# A nanobody against a T9SS sorting domain protein

The target was a T9SS type A sorting domain-containing protein from a candidate division WOR-3 bacterium, possibly a single domain of it. Its site comprised several strands and adjoining loops.

Target sequence: MKLGPNPLIGGFATLRYSLPKAGPAAVSVYDVSGRSVFLTRTPGHLVTGSLSLDMRSLSAGIYLVKVEAGDYSATQKLVVQK

Starting nanobody: QVQLVESGGGLVQAGGSLRLSCAASGYTFSLYESGWYRQAPGKERELVAGISSGGLITYYADSVKGRFTISRDNAKNTVYLQMNSLKPEDTAVYYCAAWHYRNVDKVYWGQGTQVTVSS

Predicted structure:
């Protein structure tokens, strides 16, 4: 997966993904305390695609973005600046 | 009873625009994720765009990214699909769908609305 812009200076982050198989997929975003700030899961999923995260209401800080789909799992750090 | 009612479909020239609406009732709309699927004749139903319950996460198939925009208004229990730069390949029945992220095996469906794009 590719996540950007990083650092994010206000606005939206874009996550580009290529999954090994179509199927259910989950995207989670956590803050440094481990609190989930975004959660979503789809019943079916595209093999490739893009996802937009509206980060405009989040405080500056470090967030973890995790994607899970079947056996695929990836995590990247996102730095949000104001 | 869960109801999803699509509107806004029709016949449009290639390059044109349509806006689909889906009115939801019978469940707590703001707790559910929503999406638009489409099915062309002889093909499987496919996800076109999705949006999380709070509206902060959106998804697009590569074939529609940059042309279609999904949005939702939780106060009006409505999800939208703005379709710009339409192509004949976008011709399909478009279905509104809803699911809870904790139970993606149970998907609620609308009746569908036909979109036909002429060349």
């Amino acid at each position: 997966m590719k996540l950007g812009p990083n650092p994010l200076i206000g606005g939206f982050a874009t996550l580009r993904y290529s999954l090994p198989k179509a199927g259910p997929a989950a995207v989670s975003v956590y803050d440094v305390s481990g609190r989930s700030v975004f959660l979503t899961r789809t019943p079916g999923h595209l093999v490739t695609g893009s996802l937009s995260l509206d980060m405009r209401s989040l405080s500056a800080g470090i967030y973890l973005v995790k994607v899970e789909a079947g056996d695929y799992s990836a995590t990247q750090k996102l730095v949000v600046q104001k | 009873q869960v109801q999803l009612v699509e509107s806004g479909g029709g016949l449009v020239q290639a390059g044109g625009s349509l806006r689909l609406s889906c009115a939801a009732s019978g469940y707590t709309f703001s707790l559910y994720e929503s999406g638009w699927y489409r099915q062309a004749p002889g093909k499987e139903r496919e996800l076109v765009a999705g949006i999380s319950s709070g509206g902060l996460i959106t998804y697009y198939a590569d074939s529609v990214k940059g042309r279609f925009t999904i949005s939702r208004d939780n106060a009006k229990n409505t999800v939208y699909l703005q379709m710009n730069s339409l192509k004949p390949e976008d011709t399909a029945v478009y279905y509104c769908a809803a699911w809870h992220y904790r139970n993606v095996d149970k998907v609620y469906w609308g009746q569908g609305t036909q979109v036909t794009v002429s060349s």

Numbering is sequential along each chain, not by an antibody scheme. Initially, the binder's CDR2 and adjacent framework paired backbone to backbone with target S50, S52 and D54, while CDR3 covered target L39 through P43. All structures and binding effects described here were computed, not measured. Every mutant carried binder substitutions on the baseline, the best design up to that point.

## The surface around target F38 and T40

The first mutant was I57→L/R102→Y. In CDR2, I57 had packed against target F38, T40, L51 and L53, whereas R102 in CDR3 had no stable partner. The calculation favored the pair, which became the baseline. L57 let go of target L53, Y102 grazed target R41, and binder Y101 gained packing on target T40 and R41. Better CDR3 seating may have contributed, but neither substitution was isolated.

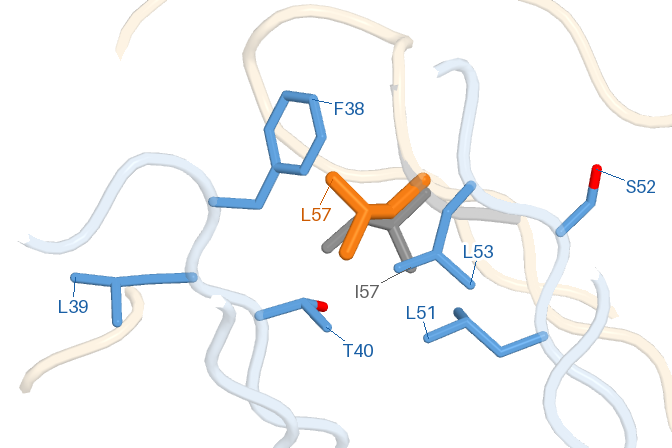
I57→L among target F38, T40, L51 and L53, with the old side chain gray, the new one orange and target residues blue. In every panel, a dashed line is a polar contact in that particular model; the discussion ignores those that don't recur across predictions.

E33→D/L56→N came next. In CDR1, E33 had packed against target T40 and hydrogen-bonded to it and to the target R41 backbone. L56 had rested on target F38 and D54. The combination was expected to reduce affinity sharply. No reliable pose emerged to explain why.

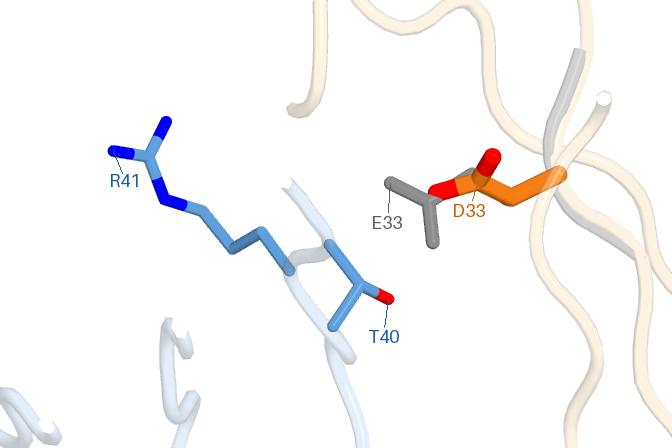
E33→D overlaid on the baseline pose, beside target T40 and R41.

E33→D alone altered the same link to target T40 and R41. It was predicted to be very harmful, again without a dependable pose. Since the charge was unchanged, the shorter side chain probably fitted less well.

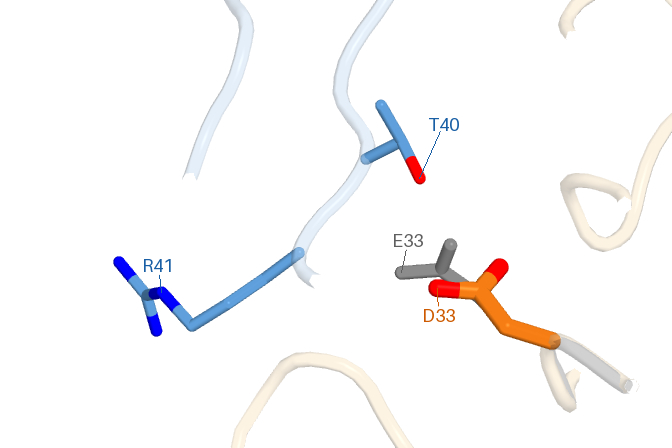
The single substitution E33→D on the baseline pose, near target T40 and R41.

In L57→S/Y59→M, the leucine had touched target F38, T40 and L51. Y59, whose contacts varied between models, had here met target Y17, L46, G49 and the T48 backbone. The calculation disfavored this mutant. S57 retained only target F38, and M59 lay against target H45 and L51, suggesting a loss of nonpolar coverage.

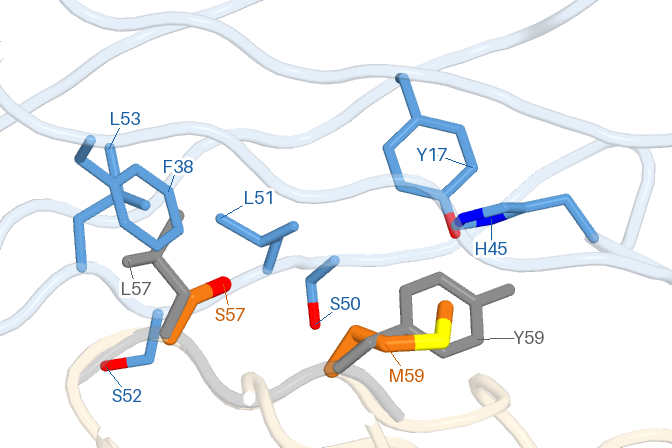
L57→S/Y59→M with target Y17, F38, H45 and L51.

## The rim beside target L39

E33→N/S52→H/L56→H replaced the glutamate bonded to target T40 and R41, a CDR2 serine brushing target L39 and T40, and the leucine on target F38 and D54. It was expected to hurt badly. The binder could not be placed with confidence, so the cause remained unresolved.

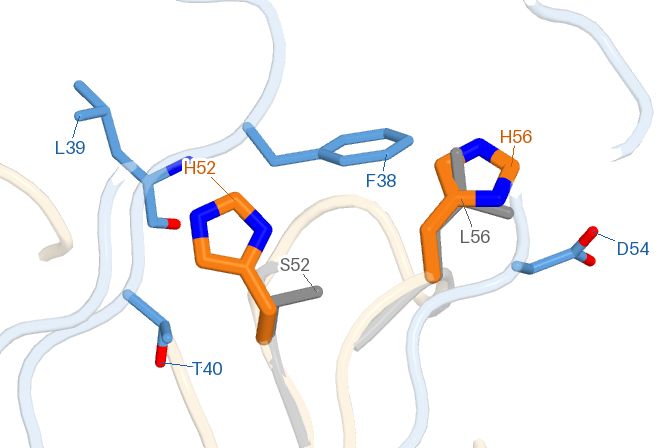
S52→H/L56→H overlaid on the baseline pose, near target F38, L39, T40 and D54.

S52→E/V107→T changed that lightly engaged serine and a CDR3 valine resting on target P43. The prediction was that it would reduce affinity. E52 reached target F38 and T107 stayed on target P43, but the pose shifted and binder L56 lost its packing and backbone bond. Accommodating the glutamate may have displaced CDR2.

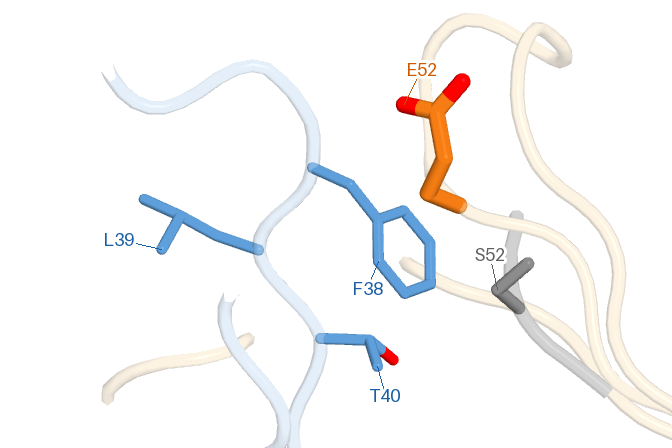
S52→E beside target F38, L39 and T40.

E33→L/S52→Y put leucine in place of the hydrogen-bond partner of target T40 and R41, and a ring in place of the serine near target L39. It was strongly disfavored by the calculation and gave no trustworthy pose. Lost side-chain hydrogen bonds and crowding were both plausible causes.

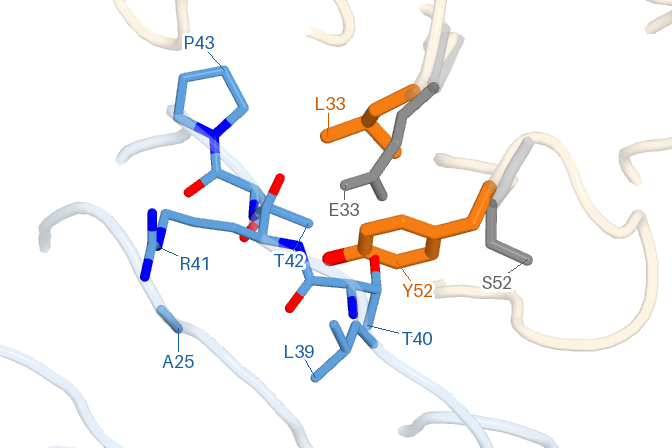
E33→L/S52→Y laid onto the baseline pose, with target A25 and L39 through P43.

## The paired strand and its flanks

T58→M changed a CDR2 residue whose only contact had been a backbone hydrogen bond with target S52. Predicted to be helpful, it joined the baseline. M58 kept the bond and added packing against target F12 and S52. Its long, flexible, nonpolar side chain apparently reached an aromatic surface that threonine could not.

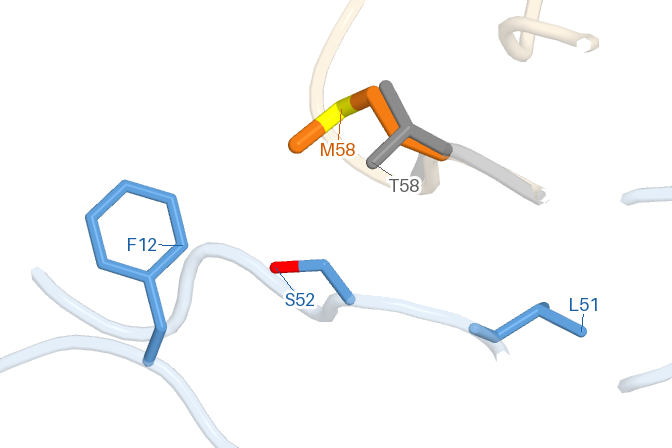
T58→M with target F12, L51 and S52.

M58→N then exchanged the methionine on target F12 and S52 for a short amide. A large loss of affinity was predicted. The backbone bond survived but the packing vanished, supporting the inference that methionine's advantage lay in its side-chain contacts.

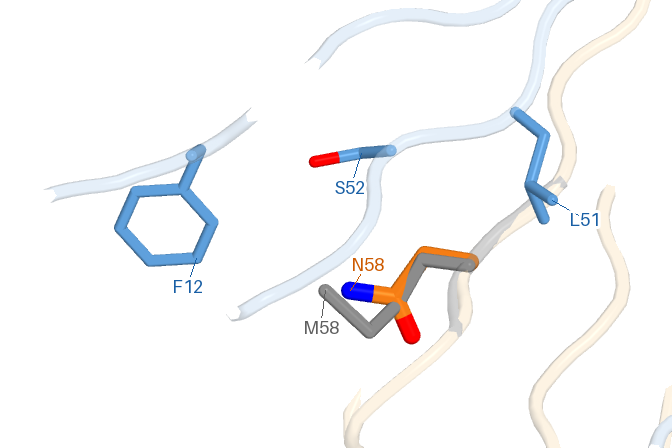
M58→N beside target F12, L51 and S52.

S52→D placed an acid where the binder's serine had skimmed target L39 and T40. The calculation strongly disfavored it. D52 found no lasting partner, the pose moved, and binder L56 lost its hold on target D54. The position seemed to tolerate added bulk or charge poorly, despite its slight contact.

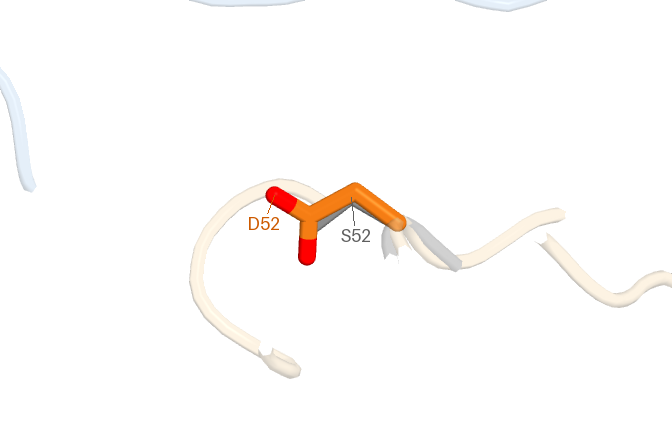
S52→D, with the old binder laid onto the new pose and no target residue close enough to draw.

## The patch between target Y17 and T40, and its surroundings

L56→F/Y59→W/Y101→T spanned two loops. L56 had touched target F38 and D54, Y59 target L46 and G49, and Y101 target L39 through R41. The mutant was expected to enhance affinity and became the baseline. W59 spread across target Y17, A25, A26, V27, T40, T42, L46 and L51, and hydrogen-bonded to T40. F56 kept leucine's partners, while T101 retained packing on target L39 and R41. The broad indole, with its hydrogen-bond donor, plausibly suited this mix of nonpolar and hydroxyl groups, though it was not tested alone.

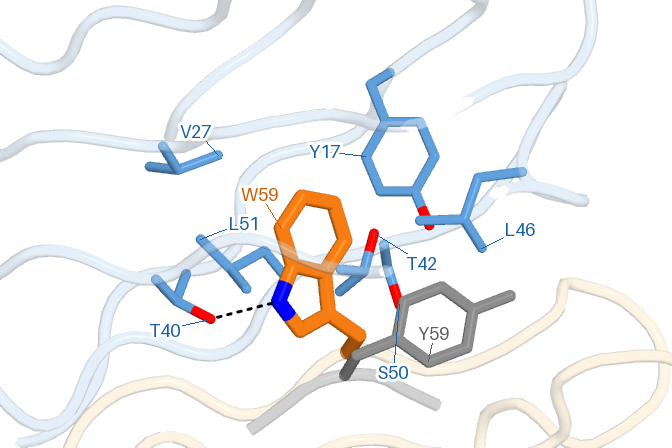
Y59→W among target Y17, V27, T40, T42, L46 and L51.

S52→R/L57→R/Y102→F replaced the rim serine, the leucine now on target F38, L39, T40 and L53, and the tyrosine on target L39 and R41. It was predicted to be very harmful. No credible pose was available, but two long, charged side chains may have suited this largely nonpolar surface poorly.

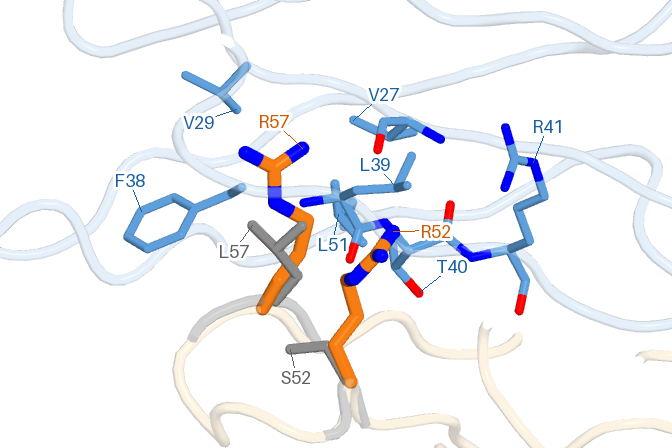
S52→R/L57→R overlaid on the baseline pose, near target V27, F38, L39 and T40.

M58→E/W59→L altered the methionine on target F12 and the tryptophan spanning target Y17 and T40. This pair was expected to hurt greatly. The pose was uncertain, although charge beside a phenyl ring and a smaller residue at 59 could each have cost packing.

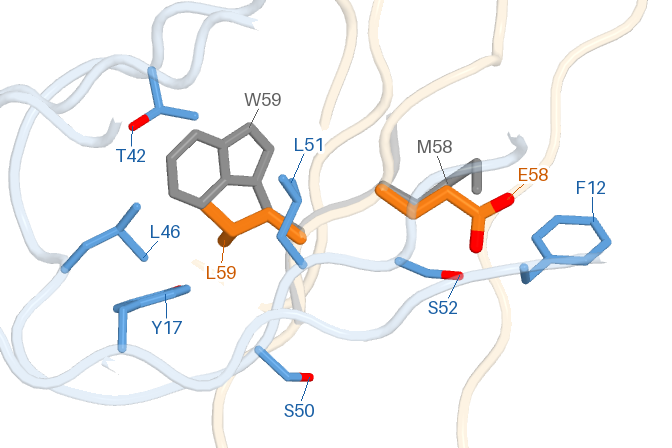
M58→E/W59→L laid onto the baseline pose, with target F12, Y17, L46 and L51.

L57→I/M58→T/Y102→V changed residues resting on target F38, F12 and R41, respectively. The calculation disfavored it by a wide margin. I57 regained its original contacts, T58 lost target F12, and V102 had no stable partner. Binder W59 also lost target Y17 and A25, so diminished packing in several places was the likely reason.

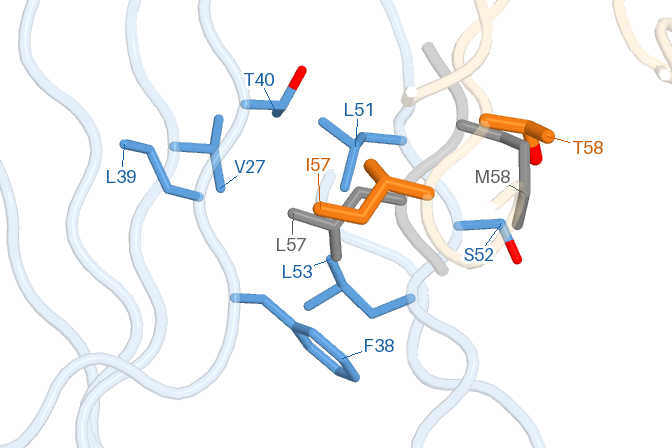
L57→I/M58→T beside target F38, T40, L51, S52 and L53.

E33→D/F56→A shortened the acid bonded to target T40 and R41 and removed the ring lying on target F38 and D54. It was expected to reduce affinity. Both positions kept their hydrogen bonds, but D33 no longer packed against target T40, nor A56 against target D54. Aspartate could therefore reach in this background, and the cost may have been looser packing.

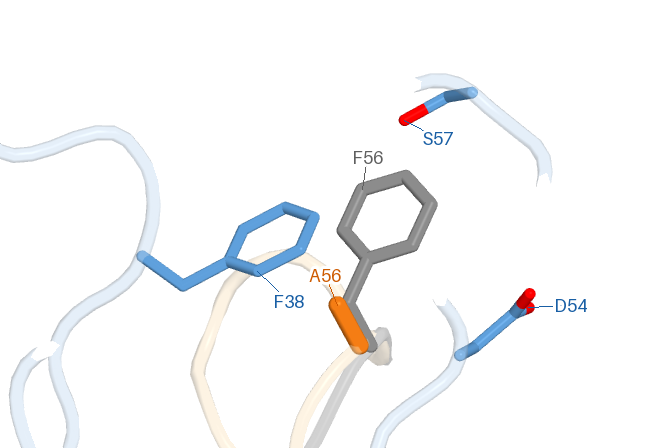
F56→A with target F38, D54 and S57.

M58→T/W59→Y/T101→Y restored starting residues at the contacts with target F12, the Y17 patch, and L39 and R41. It was predicted to be very harmful. T58 kept only its backbone bond and Y59 touched only target L46. Y101 recovered target T40 and a bond to R41, apparently too little to compensate.

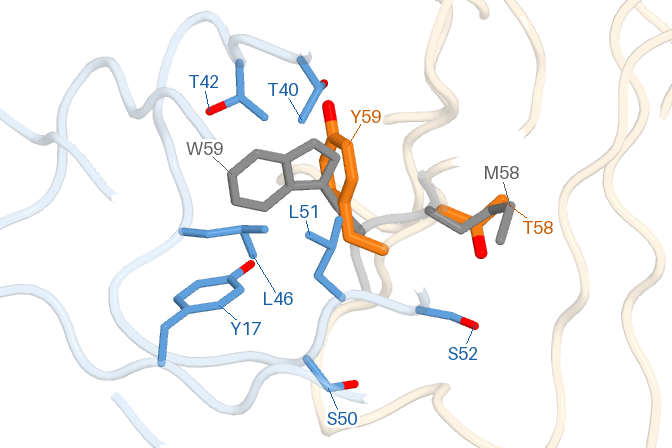
M58→T/W59→Y among target Y17, T40, L46, L51 and S52.

## The whole interface

The best design was I57→L/R102→Y/T58→M/L56→F/Y59→W/Y101→T. The calculation strongly favored it over the start and modelled its interface with confidence.

Final nanobody: QVQLVESGGGLVQAGGSLRLSCAASGYTFSLYESGWYRQAPGKERELVAGISSGGFLMWYADSVKGRFTISRDNAKNTVYLQMNSLKPEDTAVYYCAAWHTYNVDKVYWGQGTQVTVSS

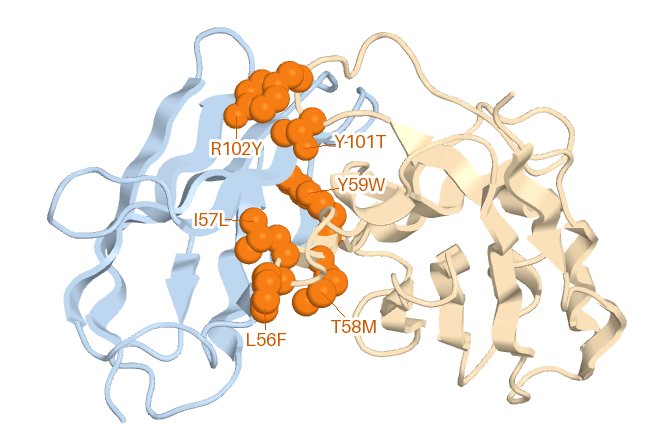
The final complex, with the target pale blue, the binder pale orange and the substituted side chains as orange spheres.

The predictions favored a binder strand paired with the target through positions 56, 58 and 60 and rich in nonpolar side chains: phenylalanine or leucine at 56, leucine at 57, methionine at 58 and tryptophan at 59. Only methionine's benefit was isolated. They also favored glutamate at 33 against target T40 and R41, and a small serine at binder position 52. In CDR3, the preferred design held W99, T101, Y102, V104 and V107 over target L39 through P43.

The changes to avoid, by these predictions, were replacing binder E33, enlarging or charging binder S52, and putting polar residues at 58. Combinations that made 57 polar or shrank 56 or 59 were also disfavored.